Mutations in a minibinder designed against a bacterial aminoglycoside nucleotidyltransferase

The target is an aminoglycoside nucleotidyltransferase, a bacterial enzyme that inactivates aminoglycoside antibiotics. Its site for the 68-residue binder spans strands, loops and helices, and mixes charged, polar and hydrophobic side chains.

Target sequence: MKSEDVLQIVTWLERAEIPVWLDGGWGVDALLSQQTRSHSDLDLVVRLEDAGQIEQTLAIYQFAIILNELPTRFVMKDANCRSVDFHTVQQDSSGQLIQVLQDGSPFHYPQDSLAGQGRIDSNVISCITPEAQMLCHTGYNPQAKDIHDVRLLQQYFNLPLPEEYVGVVTGSE

Starting binder sequence: VRRRRAPGMSFLAHVYDIRRYAKENGLSFKDAIREEFGNISTEDFLDSPEVRQQSRSGRRELRRLLQQ

This is the structural model for those sequences.
């Protein structure tokens, strides 16, 4: 997935009046205003209520759903192997931002998680916040790309390391 | 031969199917995972190639399910 692909896909969705927020590796790099590594996929946070319109909009550009795990997420892919992983969010009855998981339990996003702003190739783009990014790197066994992204989030945004990353990320002996 | 992953079924859906199978047959979920994937520890399963290629949210769900 190249930066031009990210901008094209986001532009198609925004022109259809579908708000999107960069998540994942492209979201981290956007918050830093520089590409720090290669990314195979694009991760987007979207409103659950927009899932049908997202499918219709991207179907015009030959994207099809290849994985349906709604309400949690869905994945669309085109003929050129451009893959977009859509993570859905909604507000619960108390107004908290959540993603509903496959067993019906909520994953809670931090307050103001949709207020992030970044840049891809000098284009301003909506992102999840650095705090939301850091939380989204927790709860699973870190890989090298997770360690890379968490280190940058800590360094650029002065965020505390999650417990899973203590002693793995810091260069301090 | 235990029920294999259906064609087109996601890995996460397959793991939830194993959980349902274990509940219906009075097996522990961890034992059902070992029956399907071989004699593997929970930590080694969570670091397996199949799990490592899942999305962050999928890997988080898998870890949560196996550490209950």
């Amino acid at each position: 997935m190249k930066s031009e692909d990210v901008l094209q896909i986001v532009t198609w969705l925004e022109r259809a009046e579908i708000p999107v927020w960069l998540d994942g590796g492209w979201g981290v790099d956007a918050l830093l205003s520089q590409q720090t590594r290669s990314h195979s996929d694009l991760d987007l946070v979207v409103r659950l209520e927009d899932a049908g319109q997202i499918e219709q909009t991207l179907a015009i550009y030959q994207f099809a759903i290849i994985l349906n795990e709604l309400p949690t997420r869905f994945v669309m892919k085109d003929a050129n192997c451009r893959s977009v992983d859509f993570h859905t969010v909604q507000q619960d009855s108390s107004g908290q931002l959540i993603q509903v998981l496959q067993d019906g339990s909520p994953f809670h996003y931090p307050q103001d998680s949709l207020a992030g702003q970044g840049r891809i190739d000098s284009n301003v783009i909506s992102c999840i916040t650095p705090e939301a990014q850091m939380l989204c790197h927790t709860g699973y066994n870190p890989q090298a790309k997770d360690i890379h992204d968490v280190r940058l989030l800590q360094q650029y945004f002065n965020l505390p390391l999650p417990e899973e990353y203590v002693g793995v990320v810091t260069g301090s002996e | 031969v235990r029920r294999r992953r259906a064609p087109g079924m996601s890995f996460l859906a397959h793991v939830y199917d194993i959980r349902r199978y274990a509940k219906e047959n009075g097996l522990s979920f961890k034992d059902a995972i070992r029956e399907e994937f071989g004699n593997i520890s929970t930590e080694d399963f969570l670091d397996s190639p199949e799990v490592r290629q899942q999305s962050r949210s999928g890997r988080r769900e898998l870890r949560r399910l196996l550490q209950q």

All structures and outcomes are computed, with no laboratory measurement behind them. Each candidate derives from the best design so far, and residues belong to the binder unless assigned to the target.

1. The mutations considered are threonine in place of Glu43 and leucine in place of Arg59: predicted binding worsens. Glu43 hydrogen-bonds to target Asn141, while Arg59 lies against target Tyr140 and forms a salt bridge with target Asp146. Leucine cannot form that bridge, but the candidate has no reliable bound model, so the cause is uncertain.

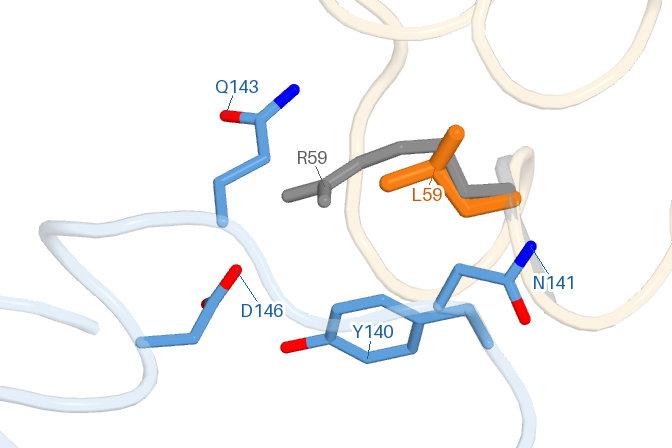
Leucine (new, orange) in place of Arg59 (old, gray), near target Tyr140 and Asp146 (blue). These views use one predicted model apiece and draw its polar contacts as dashes; the text follows the consensus of the predictions, so the two can differ.

2. The candidate with alanine in place of Tyr16, phenylalanine in place of Arg59 and tyrosine in place of Arg64 is expected to bind far less avidly than the starting design. Its placement is uncertain. It gives up Tyr16's packing against target Gln102 and Asp103, along with both arginines' salt bridges, to target Asp146 and Asp103 respectively.

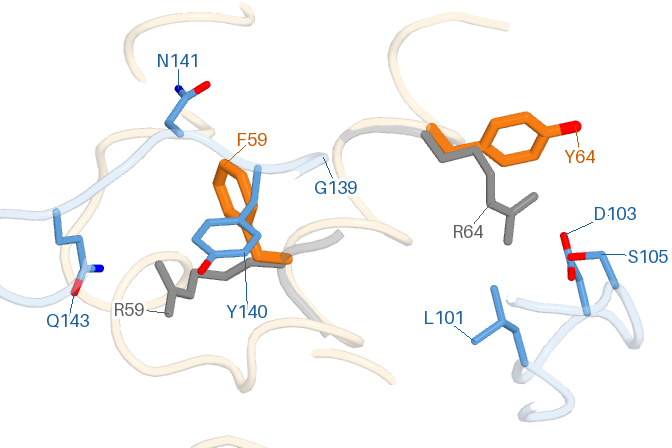
Phenylalanine and tyrosine in place of Arg59 and Arg64, overlaid on the earlier pose near target Tyr140 and Asp103.

3. Predicted outcome of serine in place of Glu43 and tyrosine in place of Ser55: a much less stable complex. Ser55 hydrogen-bonds to target Arg73, and a bulky ring may not fit there, although no dependable structure confirms this. The starting design stays.

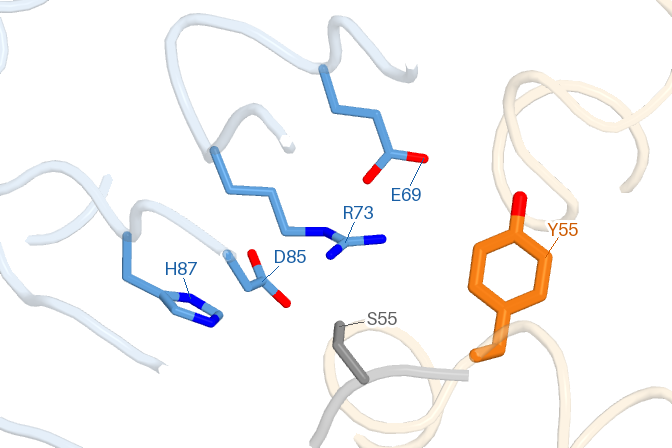
Tyrosine in place of Ser55, overlaid on the earlier pose near target Arg73 and His87.

4. Here alanine stands in place of Asp31 and serine in place of Gly58: predicted binding improves. Position 31 has no lasting target contact in either form. Unlike the glycine, Ser58 grazes target Glu69 and Arg73, and Ser10 gains packing against target Leu67 and Glu69. The binder may sit better on these strands, though neither mutation can be credited alone. Both are carried forward.

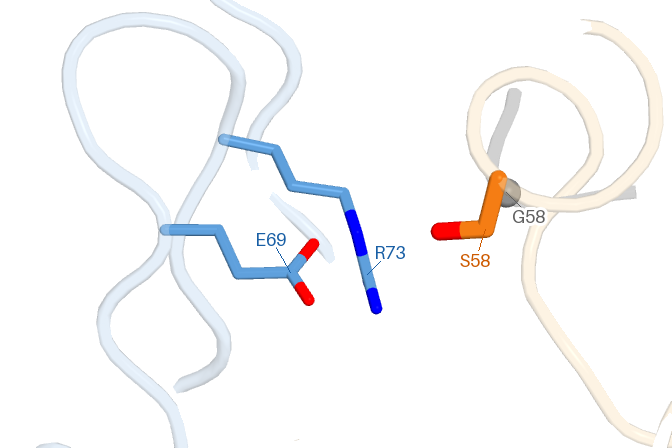
Serine in place of Gly58, near target Glu69 and Arg73.

5. The candidate with alanine in place of both Thr42 and Arg52 is expected to bind about as well as the best design so far. Position 42 stays off the interface, and Ser10 loses its packing against target Glu69. Ala52 still rests on target Gln143 without the earlier backbone hydrogen bond, suggesting that the long side chain is dispensable. Neither mutation is kept.

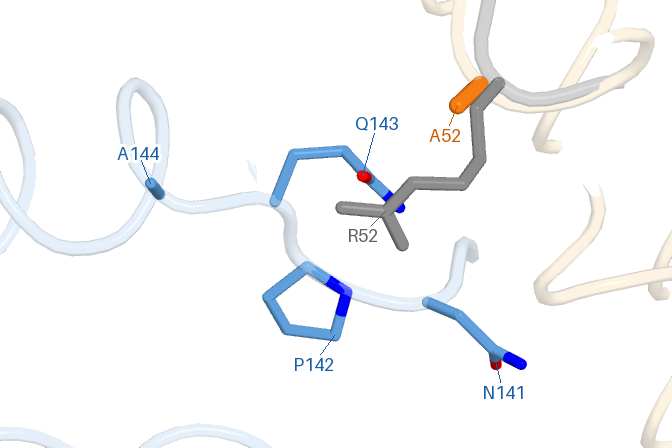
Alanine in place of Arg52, near target Gln143.

6. Predicted outcome of alanine in place of Arg52 and glutamate in place of Arg64: a more stable complex. Ala52 again meets target Gln143. Glu64 forfeits the salt bridge to target Asp103 and a hydrogen bond to target Ser105, and Tyr16 loosens from target Asp103. These losses do not explain the gain. Both mutations are carried forward.

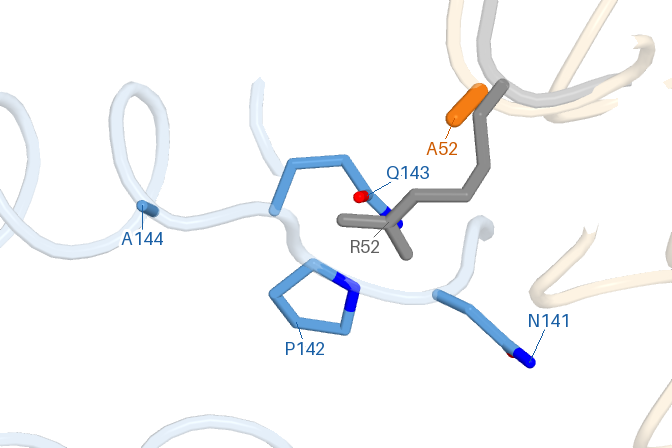
Alanine in place of Arg52, near target Pro142 and Gln143.

7. The mutations considered are methionine in place of Glu43 and lysine in place of Arg59: predicted binding holds. Either residue at position 43 only brushes target Asn141. Lys59 keeps the packing against target Tyr140 but lacks the bridge to target Asp146, so that bridge may be expendable. Neither mutation is adopted.

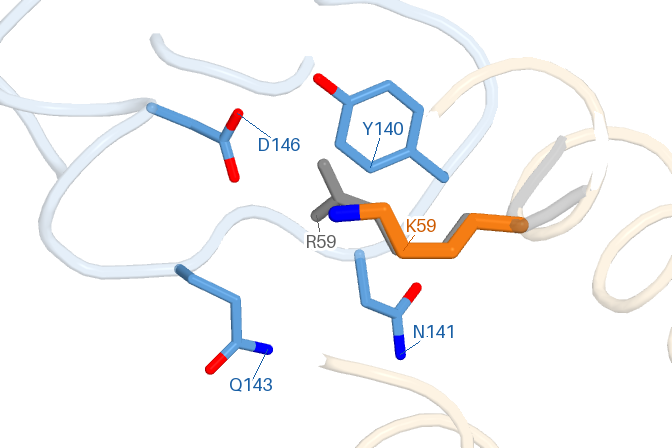
Lysine in place of Arg59, near target Tyr140 and Asp146.

8. With asparagine in place of Tyr16 and leucine in place of Glu43, the candidate is expected to bind far less avidly. It cannot be placed reliably. Tyr16 only grazes target Gln102 and Asp103, as Glu43 does target Asn141, so the contacts leave the large drop unexplained.

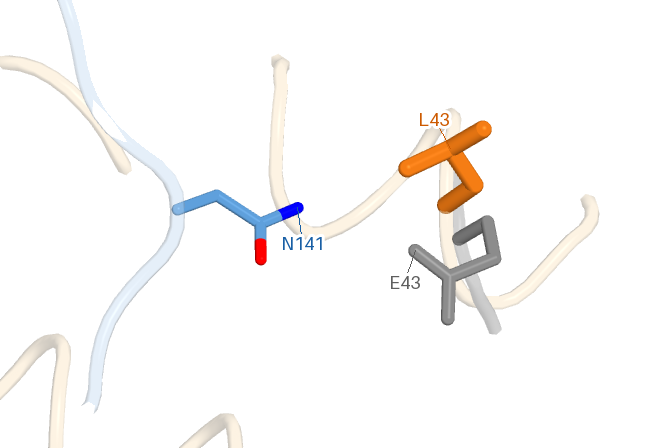
Leucine in place of Glu43, near target Asn141.

9. Predicted outcome of threonine in place of Arg56, asparagine in place of Ser57 and leucine in place of Arg63: a strongly destabilized complex of uncertain geometry. Arg56 pairs with target Asp23, hydrogen-bonds to target Tyr109 and lies against target His87, Cys136 and Tyr140. Arg63 pairs with target Glu164, while Ser57 makes only glancing contacts. Losing the arginines' reach and charge is a plausible cause.

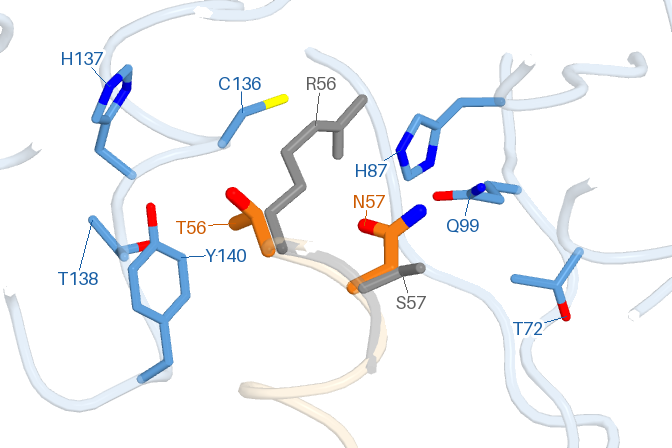
Threonine and asparagine in place of Arg56 and Ser57, overlaid on the earlier pose near target His87 and Tyr140.

10. Here glutamate stands in place of Ser10, phenylalanine in place of Leu12 and glycine in place of Arg56: predicted binding worsens sharply. No trustworthy arrangement emerges. Glycine removes the Arg56 side-chain network, Glu10 may repel the serine's partner, target Glu69, and Phe12 may crowd target Gln102.

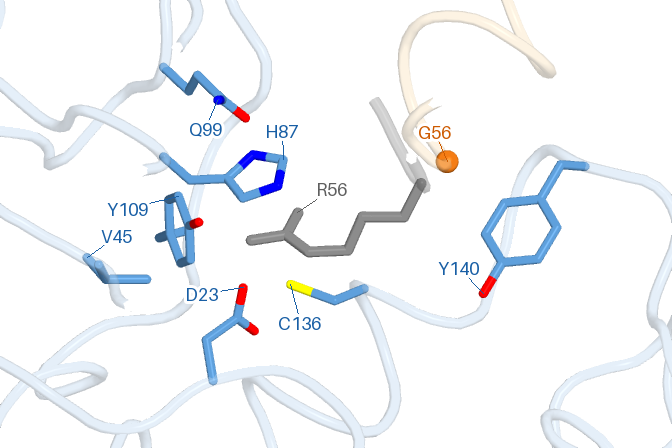
Glycine in place of Arg56, overlaid on the earlier pose near target Asp23 and Tyr109.

11. The candidate with arginine in place of Ser58 and methionine in place of Arg63 is expected to bind much less avidly. Its contacts are unresolved. Arg58 would bring bulk and like charge near target Arg73, and methionine cannot form a salt bridge with target Glu164.

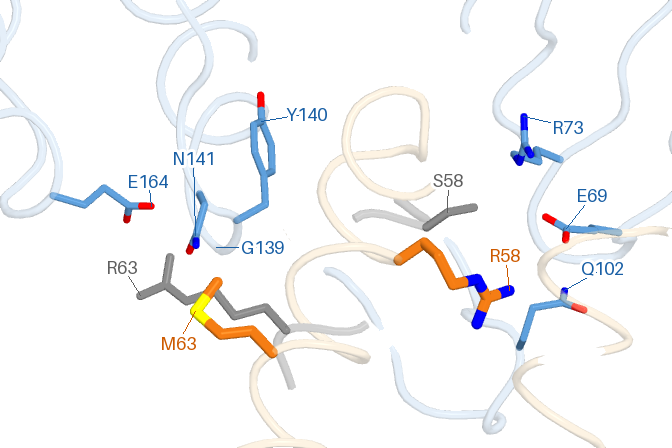
Arginine and methionine in place of Ser58 and Arg63, overlaid on the earlier pose near target Arg73 and Glu164.

12. Predicted outcome of aspartate in place of Glu43 and arginine in place of Ala52: a far less stable complex. Asp43 still skims target Asn141, and Arg52 regains its backbone hydrogen bond to target Gln143. However, the binder shifts and Ser10 loses its packing against target Leu67, which may outweigh the restored bond.

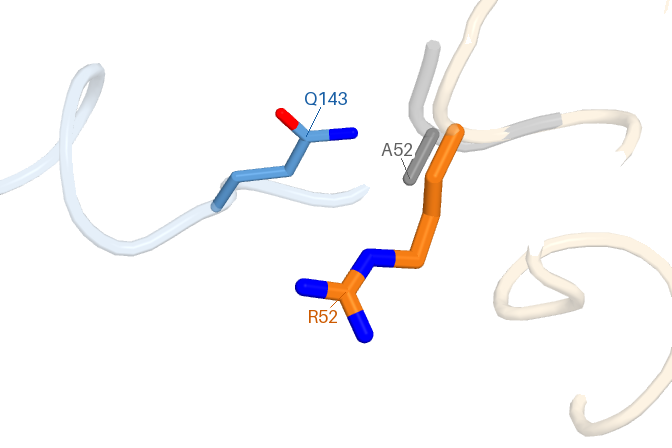
Arginine in place of Ala52, near target Gln143.

13. The mutations considered are leucine in place of Ala52 and alanine in place of Arg63: predicted binding worsens greatly. Leu52 still meets target Gln143. Ala63 merely brushes target Gly139, losing the arginine's hold on target Tyr140 and Glu164. The disturbance appears to spread: despite new packing elsewhere, Arg56 loses contacts with target Asp23 and His87, and Ser55 with target Arg73.

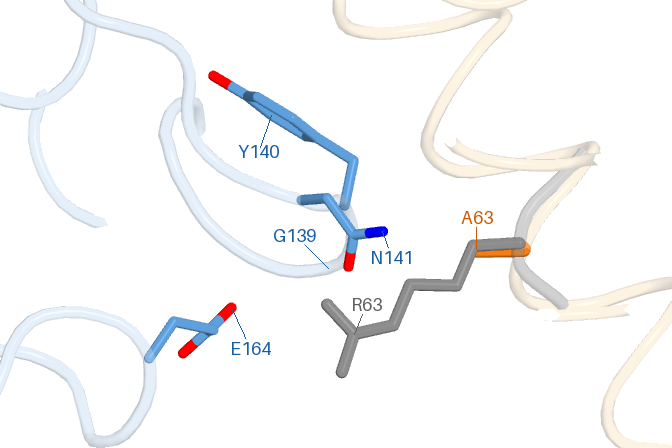
Alanine in place of Arg63, near target Gly139, Tyr140 and Glu164.

14. With arginine in place of Ala52 and glycine in place of Ser58, the candidate is expected to bind far less avidly. Restoring these starting residues leaves no dependable bound model, implying that Ala52, Ser58 or both matter despite their modest contacts. Glycine may make its helix too flexible.

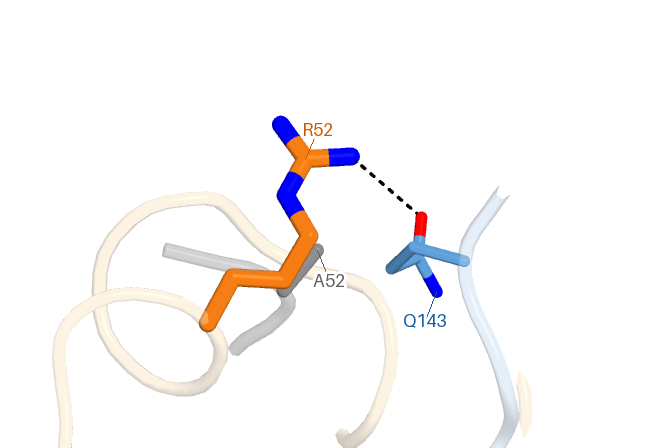
Arginine in place of Ala52, beside target Gln143.

15. Predicted outcome of glutamine in place of Ala52 and alanine in place of Arg56: a greatly destabilized complex with no reliable geometry. Alanine cannot reproduce the arginine's bonds to target Asp23 and Tyr109, although added bulk beside target Gln143 may also contribute.

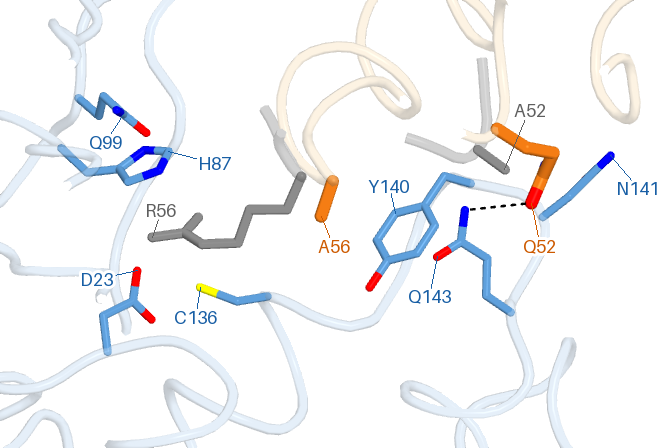
Glutamine and alanine in place of Ala52 and Arg56, near target Gln143 and Asp23.

16. Here isoleucine stands in place of Leu62, serine in place of Arg63 and asparagine in place of Gln67: predicted binding improves. Positions 62 and 67 remain without lasting target contacts. Ser63 gives up the bridge to target Glu164 but still lies against target Tyr140 and hydrogen-bonds to the backbone of target Gly139. Arg60 moves a hydrogen bond from the backbone of target Cys136 to that of Leu135 and stops packing against target Gly139, while Tyr16 regains target Asp103. A small polar residue may suit this target loop, though its effect is not isolated. All three mutations are carried forward.

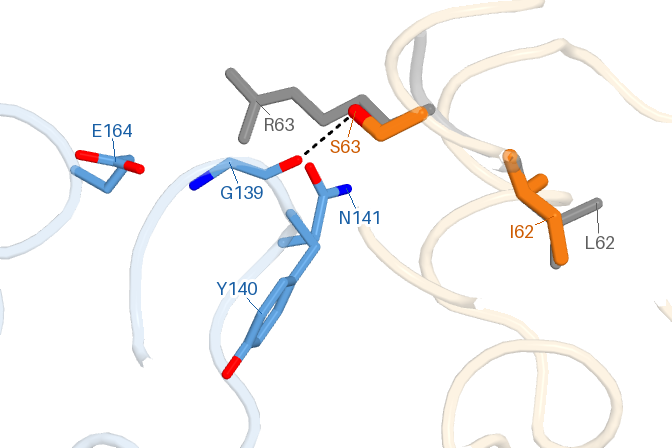
Isoleucine and serine in place of Leu62 and Arg63, with target Gly139 and Tyr140.

17. The candidate with aspartate in place of Glu43 and alanine in place of Ser57 is expected to bind far less avidly than the best design so far. Its placement is uncertain. Ser57 lightly touches target Thr72, Arg73, His87, Gln99 and Leu101, a largely polar setting that may favor a hydroxyl. Asp43 also appears in candidate 12, however, and could be responsible.

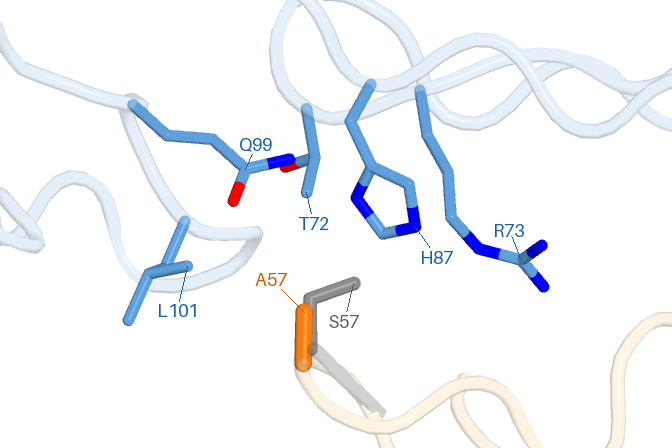
Alanine in place of Ser57, overlaid on the earlier pose near target Arg73, His87 and Gln99.

Candidate 16 is the best overall and is predicted to bind far better than the starting design. It carries Ala31, Ala52, Ser58, Ile62, Ser63, Glu64 and Asn67.

Final binder sequence: VRRRRAPGMSFLAHVYDIRRYAKENGLSFKAAIREEFGNISTEDFLDSPEVAQQSRSSRREISELLNQ

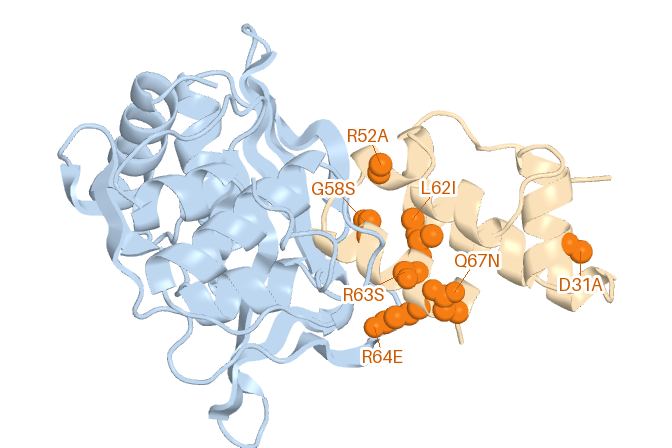
The final complex, with the target pale blue, the binder pale orange and mutated side chains as orange spheres.

The predictions favor an interface centered on binder positions 55 to 63. Long, positive side chains suit position 56, which reaches target Asp23 and Tyr109, and position 59, where arginine or lysine lies against target Tyr140. Arg60 and Glu61, neither of them varied, hydrogen-bond to the target's backbone, while Ser10, Leu12, Tyr16 and Asp47 add support. Around the long side chains, small residues are favored: alanine at 52 and serine at 55, 57, 58 and 63. The predictions argue against shortening Arg56, replacing Tyr16, adding bulk at 52, 55 or 58, placing hydrophobic residues at 59 or 63, or placing aspartate at 43. Because every candidate combines mutations, each of these preferences remains an inference.